The target was the antirepressor protein Cro from Enterobacteriaceae.

Target sequence: MHECLKNKIHQKGLSQAGIARLIGLPQQVVSRWANGHQIPASRVLQLCEIMEWTVTPHELRPDIYPNPTDGLPCGNKCMANESLAVNNENHP

Starting antibody Fv (each chain numbered sequentially; H: marks heavy-chain residues, L: light-chain residues, and target residues have no prefix): VH: QVQLVQSGAEVKKPGASVKVSCKAFGYTFTKYILHWVRQAPGQGLEWVGWINPKSGGTNYAQKFQGRVTMTRDTSISTAYMELSRLRSDDTAVYYCARERYLSPALTIWGQGTMVTVSS VL: DIQMTQSPSSVSASVGDRVTIACRASESIDRVLNWYQQRPGKAPQLLIYAADRLHSGVPSRFSGSGSGTDFTLTINSLQPEDFATYYCQQEYSDHTTFGGGTKLEIK

In silico complex, binder last:
């Protein structure tokens, strides 16, 4: 679960420093998230957006986003799973 | 066509300040971190700092802390670097460079601005 | 700050040669290492990011390798346009740093 973020950072050739600069937090905070510390609820959608939805809210916080498409923007829901009868994206 | 266009060359006396501009074209200015990198004649590249144009947040190399200020005006997609209390060893070409989104690479570079500090 | 040491500082080579340039970090930077080419009087241009990924439009004769602290840039079959100065850069930390550069000269 938390290894999903670390793996995506490695797989995509990204840096924790680059993510931290964009999200406006110290690099060590992003490092703690990548190493399994819980991501605050208020930061989940922001991080997903910055990561261009290569990680999902469900993957980061399944306790908050229990369904695989929870929190996704409409475009991602439409591309990944159009079987859901949800008219609205998750509003943070 | 993504590009960064910098202001023209400057000649300054020691003790003065200089403000270099960097105007962005062809992309969403607030999406990408901008760096400033300088190069003295015949020398290597030296990082000065970065700015997040969305938040205005900055980080400066220790050497420049207290003398450099990086700002931006998002309404005209322009970043600025101001260096104060100039010395002869601040003579350099100053580049702005856009960081790749999320990525550790400077993909778009301005043409450079020569700043000459001479008494 | 993480120190980046390039070697050699300069190299003379002929068209068609294979050239290897080394870069060493003072501590592990994973693979967050970039290579830039700078021709005289021009801004630097990105060649390679994430240690071994070729930037768009860069010829395949350029390649990068390494992880941790030791990295290399290799140019196979050197062309006349490759005579330039090359810089490595780490962006692993918030305070990015460049290597001292390697000047590649024609023999």
């Amino acid at each position: 679960m938390h290894e999903c973020l670390k793996n995506k950072i490695h797989q995509k050739g990204l840096s924790q420093a680059g993510i931290a600069r964009l999200i406006g937090l110290p690099q060590q905070v992003v490092s703690r998230w990548a190493n399994g510390h819980q991501i605050p609820a208020s930061r989940v959608l922001q991080l997903c957006e910055i990561m261009e939805w290569t990680v999902t809210p469900h993957e980061l916080r399944p306790d908050i986003y229990p369904n695989p498409t929870d929190g996704l923007p409409c475009g991602n829901k439409c591309m990944a799973n159009e079987s859901l009868a949800v008219n609205n994206e998750n509003h943070p | 066509q993504v590009q960064l266009v910098q202001s023209g060359a400057e000649v300054k006396k020691p003790g003065a300040s200089v403000k270099v501009s960097c105007k962005a074209f062809g992309y969403t200015f607030t999406k990408y971190i901008l760096h400033w990198v300088r190069q003295a004649p015949g020398q290597g590249l030296e990082w000065v700092g970065w700015i997040n144009p969305k938040s205005g947040g900055t980080n400066y190399a220790q050497k420049f802390q207290g003398r450099v200020t990086m700002t931006r005006d998002t309404s005209i997609s322009t970043a600025y670097m101001e260096l104060s209390r100039l010395r002869s060893d601040d003579t350099a070409v100053y580049y702005c460079a856009r960081e790749r989104y999320l990525s550790p690479a400077l993909t778009i570079w301005g043409q450079g601005t020569m700043v000459t500090v001479s008494s | 700050d993480i120190q980046m040491t390039q070697s050699p500082s300069s190299v003379s080579a002929s068209v068609g040669d294979r050239v290897t340039i080394a870069c060493r970090a003072s501590e592990s930077i994973d693979r967050v290492l970039n290579w830039y080419q700078q021709r005289p009087g021009k801004a630097p241009q990105l060649l390679i990011y994430a240690a071994d990924r070729l930037h768009s439009g860069v010829p395949s004769r350029f390649s990068g390798s390494g992880s941790g602290t030791d990295f290399t840039l290799t140019i196979n079959s050197l062309q006349p346009e490759d005579f330039a100065t090359y810089y490595c850069q780490q962006e692993y930390s918030d305070h990015t740093t460049f290597g001292g550069g390697t000047k590649l000269e024609i023999k």

All structures and changes in binding were computational predictions, and none was checked by experiment.

## Design 1: L:Glu91Asp

L:Glu91Asp was predicted to strengthen binding greatly, and the design became the running best. Both acids at this CDR-L3 position formed a salt bridge with the target's Arg21, but the surrounding contacts shifted. L:Asp94 gave up its own salt bridge to Arg21, settled against Gln27 and hydrogen-bonded to that residue's backbone. Hydrogen bonds from L:Arg53 to the Lys12 backbone and from the L:Tyr92 backbone to Gln27 disappeared. Aspartate carries the same charge on a side chain one methylene shorter, so the benefit probably came from fit.

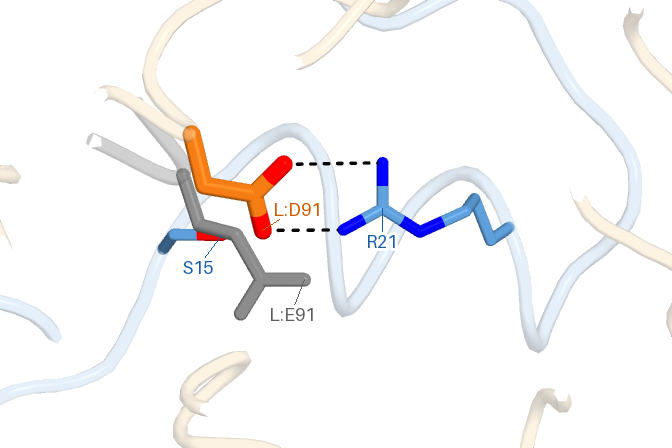
L:Glu91Asp beside Ser15 and Arg21, with the old side chain in gray, the new one in orange and target residues in blue. Here and below, any dashes link polar atoms that lie close in one sampled model; the discussion ignores those that don't recur across predictions.

## Design 2: L:Arg31Tyr + L:Tyr92Trp

The pair L:Arg31Tyr + L:Tyr92Trp ranked better, and both mutations were carried forward. In CDR-L1, L:Arg31 had made no lasting contact in the running best, whereas the tyrosine lay against His10 and hydrogen-bonded to the backbone of Ile9 and Leu14. In CDR-L3, L:Tyr92 had only grazed Ala17 and Gln27, while the larger tryptophan rested on Gln16. L:Asp94 also gained contact with Pro26. Either new ring could have helped by covering helical surface on the target, but their contributions were not separated.

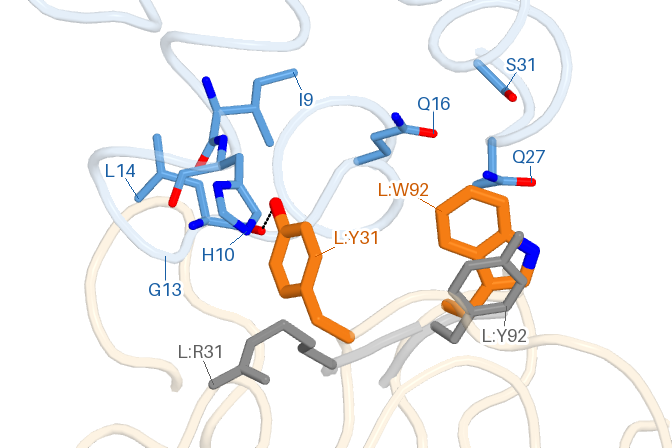
L:Arg31Tyr + L:Tyr92Trp with target residues including Ile9, His10, Leu14, Gln16 and Gln27.

## Design 3: L:Asp91Arg

L:Asp91Arg was predicted to be strongly deleterious and was discarded. The aspartate had paired with Arg21 and hydrogen-bonded to Ser15 through both side chain and backbone. The mutant complex could not be modelled reliably, so its contacts were unknown. A long cation in this place would probably both repel Arg21 and crowd the site.

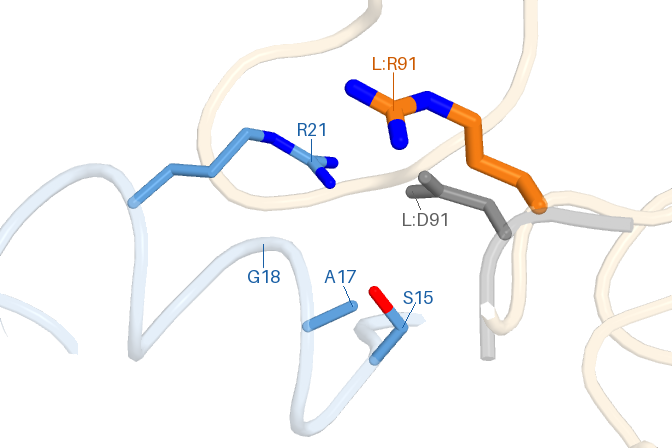
L:Asp91Arg with the target's Ser15, Ala17, Gly18 and Arg21.

## Design 4: H:Asn52Ile

With H:Asn52Ile, the design ranked far worse than the running best. The CDR-H2 asparagine had formed a hydrogen bond to the backbone of Arg21, and no trustworthy binding geometry emerged for the mutant. Isoleucine is similar in size but branched and nonpolar, so it may have left that backbone without a polar partner.

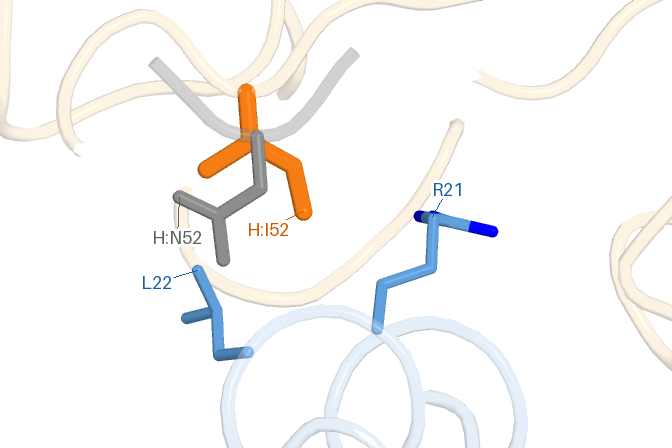
H:Asn52Ile beside the target's Arg21 and Leu22.

## Design 5: H:Trp50Ile + L:Tyr31Trp

Together, H:Trp50Ile + L:Tyr31Trp were predicted to weaken binding, and neither was kept. In CDR-H2, isoleucine still touched Arg21, as the tryptophan had. L:Trp31 spread over Ile9, His10, Gly13 and Leu14 without the tyrosine's hydrogen bonds, and the L:Asp94 backbone gained a hydrogen bond to Arg21. Aromatic faces suit arginine, so losing the H:Trp50 ring was a plausible cost, although the bulkier L:Trp31 could also have been responsible.

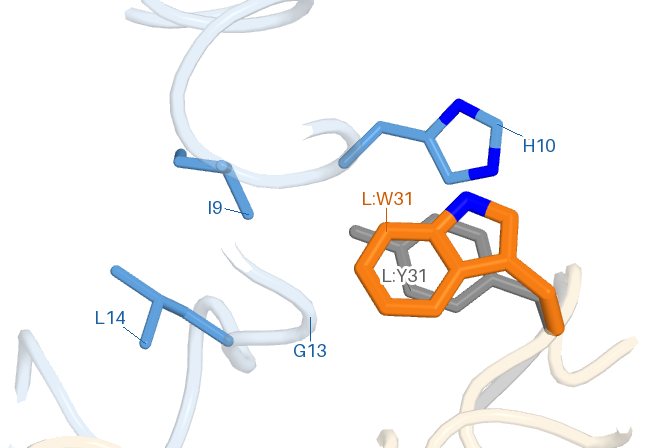
L:Tyr31Trp with the target's Ile9, His10, Gly13 and Leu14.

## Design 6: H:Lys31Arg

H:Lys31Arg was predicted to be neutral, and the running best kept its lysine. Either residue at this CDR-H1 position formed a salt bridge with Glu52, which suggested that the site was indifferent to the shape of the cation.

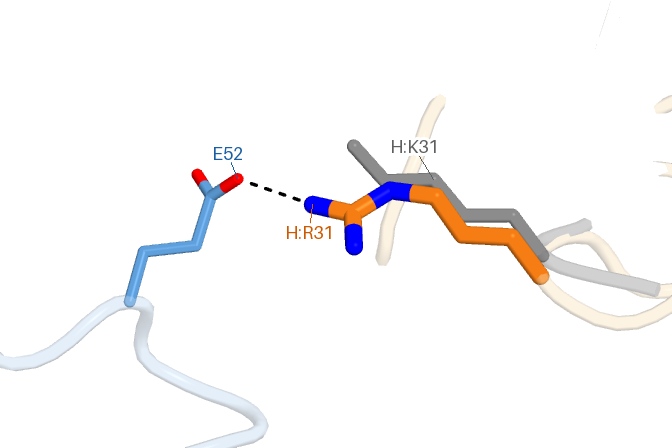
H:Lys31Arg beside the target's Glu52.

## Design 7: L:Asp91Glu

The reversion L:Asp91Glu ranked far worse, so aspartate stayed. Glutamate preserved the salt bridge to Arg21 but lost the hydrogen bonds to Ser15. Nearby, L:Asp94 lost its contacts with Pro26 and Gln27, while the L:Trp92 backbone gained a hydrogen bond to Gln27. Read alongside design 1, this implied that the longer acid could reach Arg21 only by unsettling the rest of CDR-L3.

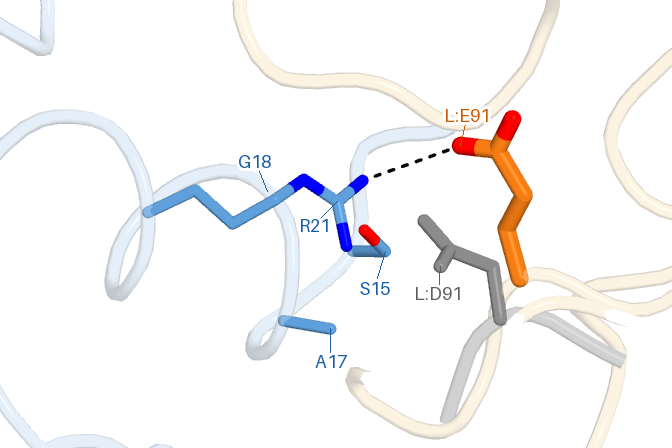
L:Asp91Glu with the target's Ser15, Ala17, Gly18 and Arg21.

## Design 8: L:Tyr31Asn + L:Arg53Gly

L:Tyr31Asn + L:Arg53Gly was predicted to be deleterious and was set aside. Asparagine still met His10 but made no hydrogen bonds to Ile9 or Leu14. In CDR-L2, L:Arg53 had hydrogen-bonded to the backbone of His10 and Gln11, whereas glycine made no persistent contact. L:Asp94 also slipped off Pro26. Arginine is a good donor to backbone carbonyls near a helix end, so its removal may have mattered, but it was not tested alone.

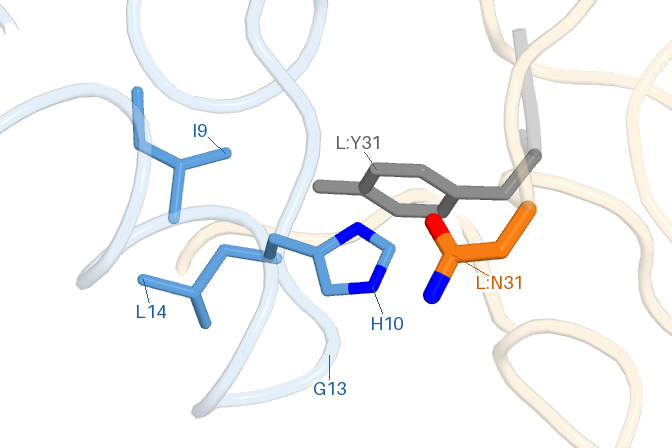
L:Tyr31Asn near the target's Ile9, His10, Gly13 and Leu14.

## Design 9: L:Tyr31Leu

L:Tyr31Leu ranked about level with the running best, which retained tyrosine. Leucine had no stable contact with the target, giving up both the packing against His10 and the hydrogen bonds to Ile9 and Leu14. The contacts did not explain this tolerance. The tyrosine's interactions apparently added little, so the gain in design 2 may have come from L:Trp92 or from removing L:Arg31.

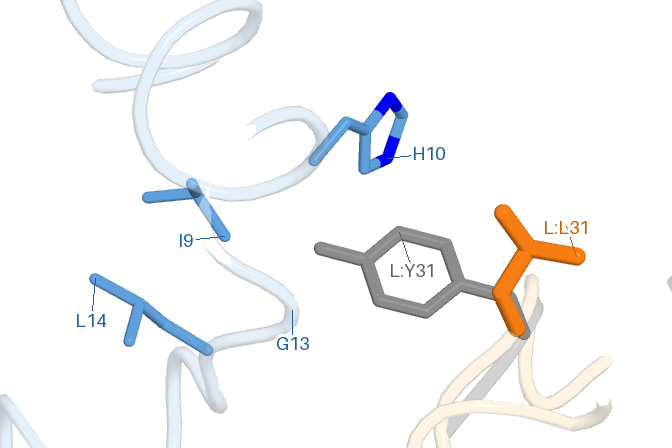
L:Tyr31Leu alongside the target's Ile9, His10, Gly13 and Leu14.

## Design 10: L:Ala50Lys

L:Ala50Lys was predicted to weaken binding and was not adopted. The small CDR-L2 alanine had sat against Gly13. Lysine kept that contact, reached Leu14 and hydrogen-bonded to its backbone. However, L:Tyr31 lost its His10 packing and its bond to Leu14, and L:Val32 came away from Ser15. The long side chain probably disturbed a close fit between the light chain and this target loop.

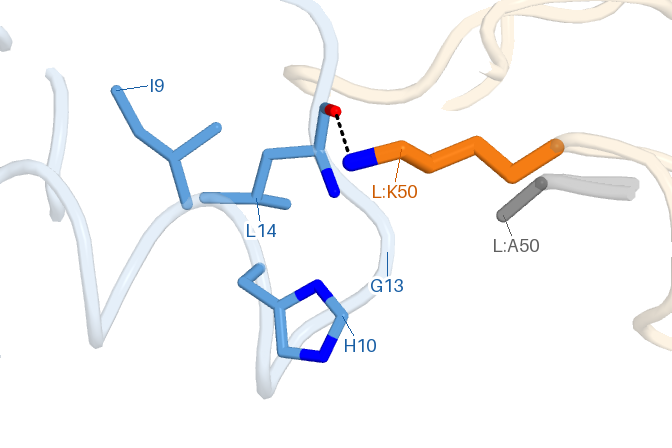
L:Ala50Lys with the target's Ile9, His10, Gly13 and Leu14.

## Design 11: H:Pro104Leu + L:Ser93Gln

The combination H:Pro104Leu + L:Ser93Gln ranked worse and was dropped. In CDR-H3, proline had rested on Ser15, whereas leucine leaned on Arg21. H:Ser103 gained contact with Leu14, and L:Asp94 lost contact with Pro26. Residue L:93 only brushed Ala17, whether serine or glutamine. Extra bulk beside Arg21 was one possible cause, though the penalty could not be assigned to either mutation.

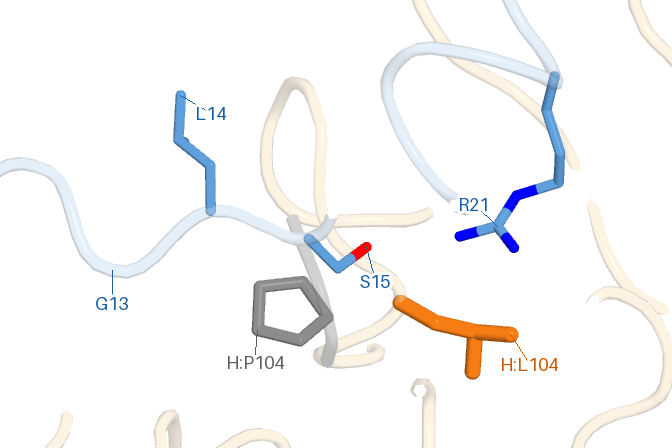
H:Pro104Leu with the target's Gly13, Leu14, Ser15 and Arg21.

## Design 12: H:Glu99Leu

For H:Glu99Leu, binding was predicted to weaken sharply, and the running best stood. The CDR-H3 glutamate had formed a salt bridge with Arg21, which leucine scarcely reached. The light chain was affected too, as L:Trp92 lost its packing against Gln16, and L:Asp94 against Pro26 and Gln27. This charge pair seemed to help position the whole Fv, and L:Asp91 alone did not appear to satisfy Arg21.

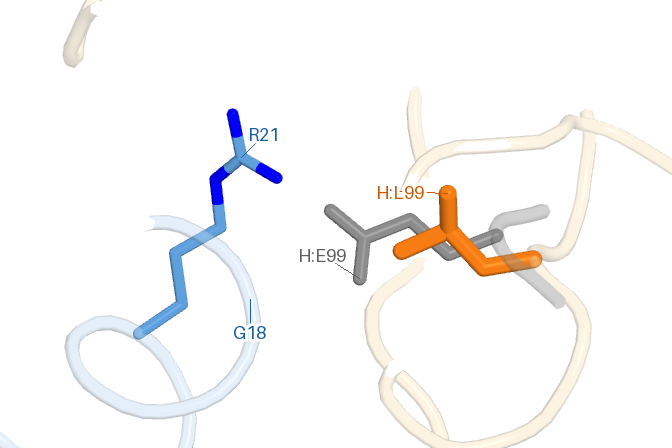
H:Glu99Leu beside the target's Gly18 and Arg21.

## Design 13: H:Ile33Ser

H:Ile33Ser was predicted to be deleterious and was not retained. The CDR-H1 isoleucine had fitted against Arg21 and Leu22, but serine made only glancing contact with them, and L:Val32 lost its contact with Ser15. A small polar residue was probably unable to cover the nonpolar patch formed by Leu22 and the aliphatic stem of Arg21.

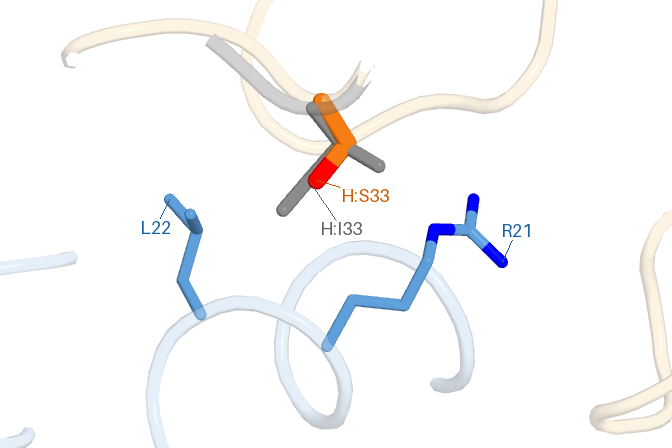
H:Ile33Ser beside the target's Arg21 and Leu22.

## Design 14: H:Ile33Gln + L:Asp94Glu

H:Ile33Gln + L:Asp94Glu ranked far worse, leaving the running best unchanged. H:Ile33 had covered Arg21 and Leu22, while L:Asp94 had lain against Pro26 and Gln27 and hydrogen-bonded to the Gln27 backbone. The mutant's placement was too uncertain for new contacts to be read. A polar amide on the nonpolar patch, an overlong acid in CDR-L3, or both could have caused the decline.

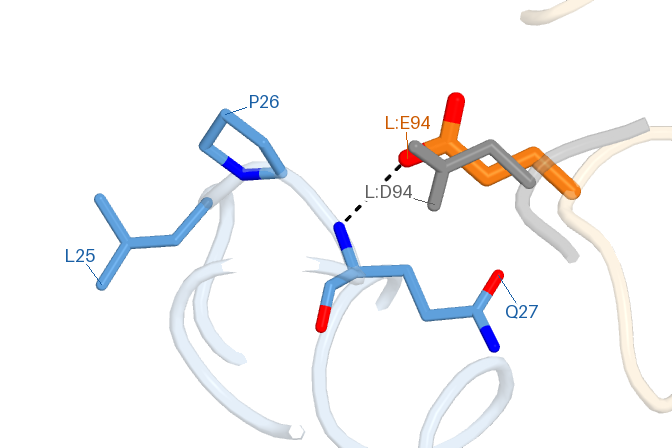
L:Asp94Glu with the target's Leu25, Pro26 and Gln27.

## Design 15: H:Pro104Gly

H:Pro104Gly was predicted to be beneficial and was incorporated into the running best. Proline had pressed against Ser15, whereas glycine only skimmed Ser15 and Arg21, so direct contacts did not account for the gain. Removing the rigid ring may have given CDR-H3 the room or backbone freedom to settle more favorably.

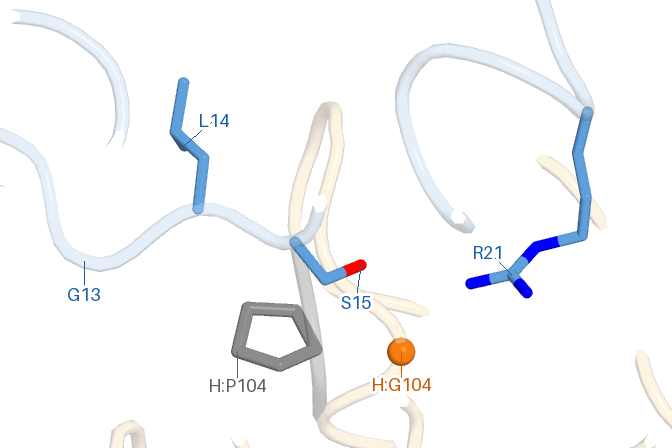
H:Pro104Gly with the target's Gly13, Leu14, Ser15 and Arg21.

## Design 16: H:Ile33Val

The predicted effect of H:Ile33Val was neutral, and isoleucine remained. Valine lay against Arg21 and Leu22 as isoleucine had, and H:Tyr101 gained packing against Ile50. Set beside the serine result, this suggested that a branched nonpolar side chain mattered more than its exact length.

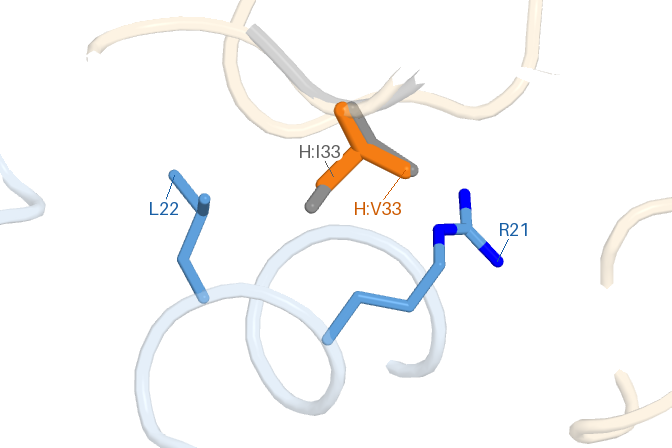
H:Ile33Val next to the target's Arg21 and Leu22.

## Design 17: H:Tyr101Pro

H:Tyr101Pro ranked worse and was rejected. The CDR-H3 tyrosine had lain across Leu22 and Glu52 and hydrogen-bonded to the Ile50 backbone, while proline held no steady contact. The salt bridge from H:Lys31 to Glu52 also vanished, as did hydrogen bonds from H:Arg100 to the backbone of Lys12 and Gly13. New contacts from L:Tyr31 to Gly13 and from the L:Asp91 backbone to Ser15 did not compensate. Proline probably reshaped the loop as well as removing the aromatic ring.

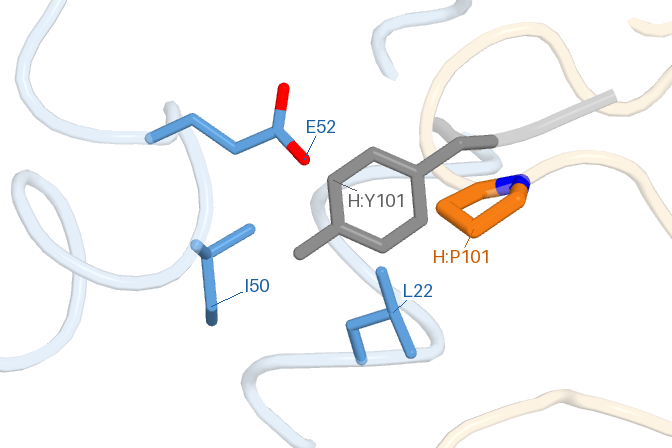
H:Tyr101Pro with the target's Leu22, Ile50 and Glu52.

## The best design

Design 15 was the best overall and ranked far better than the starting Fv. It carried H:Pro104Gly + L:Arg31Tyr + L:Glu91Asp + L:Tyr92Trp, and its interface was predicted with confidence.

Final sequence: VH: QVQLVQSGAEVKKPGASVKVSCKAFGYTFTKYILHWVRQAPGQGLEWVGWINPKSGGTNYAQKFQGRVTMTRDTSISTAYMELSRLRSDDTAVYYCARERYLSGALTIWGQGTMVTVSS VL: DIQMTQSPSSVSASVGDRVTIACRASESIDYVLNWYQQRPGKAPQLLIYAADRLHSGVPSRFSGSGSGTDFTLTINSLQPEDFATYYCQQDWSDHTTFGGGTKLEIK

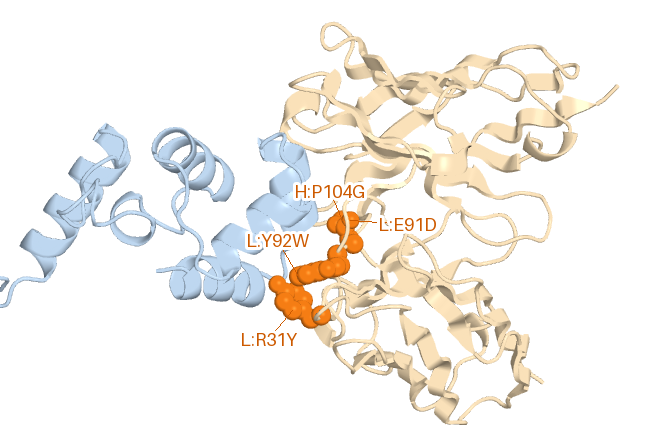
The whole final complex, with the target in pale blue, the binder in pale orange and side chains that differ from the start as orange spheres.

## What the predictions favored

The predictions favored a binder organized around the target's Arg21. Acids at H:99 and L:91 paired with its charge, and L:91 strongly preferred the short aspartate, which also engaged Ser15. Isoleucine or valine at H:33 covered Arg21 and Leu22, and H:Asn52 supplied a polar partner for the Arg21 backbone. H:Trp50 completed this enclosure, though its role was never isolated.

Around that center, H:Tyr101 and the unvaried H:Leu102 covered the nonpolar surface near Leu22 and Ile50, glycine was preferred at H:104, and either lysine or arginine at H:31 met Glu52. On the light chain, the small L:Ala50 suited Gly13, and L:31 accepted tyrosine or leucine. L:Trp92 on Gln16, L:Arg53 on the backbone of His10 and Gln11, and L:Asp94 on Pro26 and Gln27 appeared useful, on the evidence of paired mutations only.

The predictions argued against removing, reversing or lengthening the acids where those changes were tried around Arg21. They also disfavored isoleucine at H:52, a small polar residue at H:33, a long cation at L:50 and proline at H:101. Added contacts were no guarantee of a better rank when they came at the expense of neighboring ones.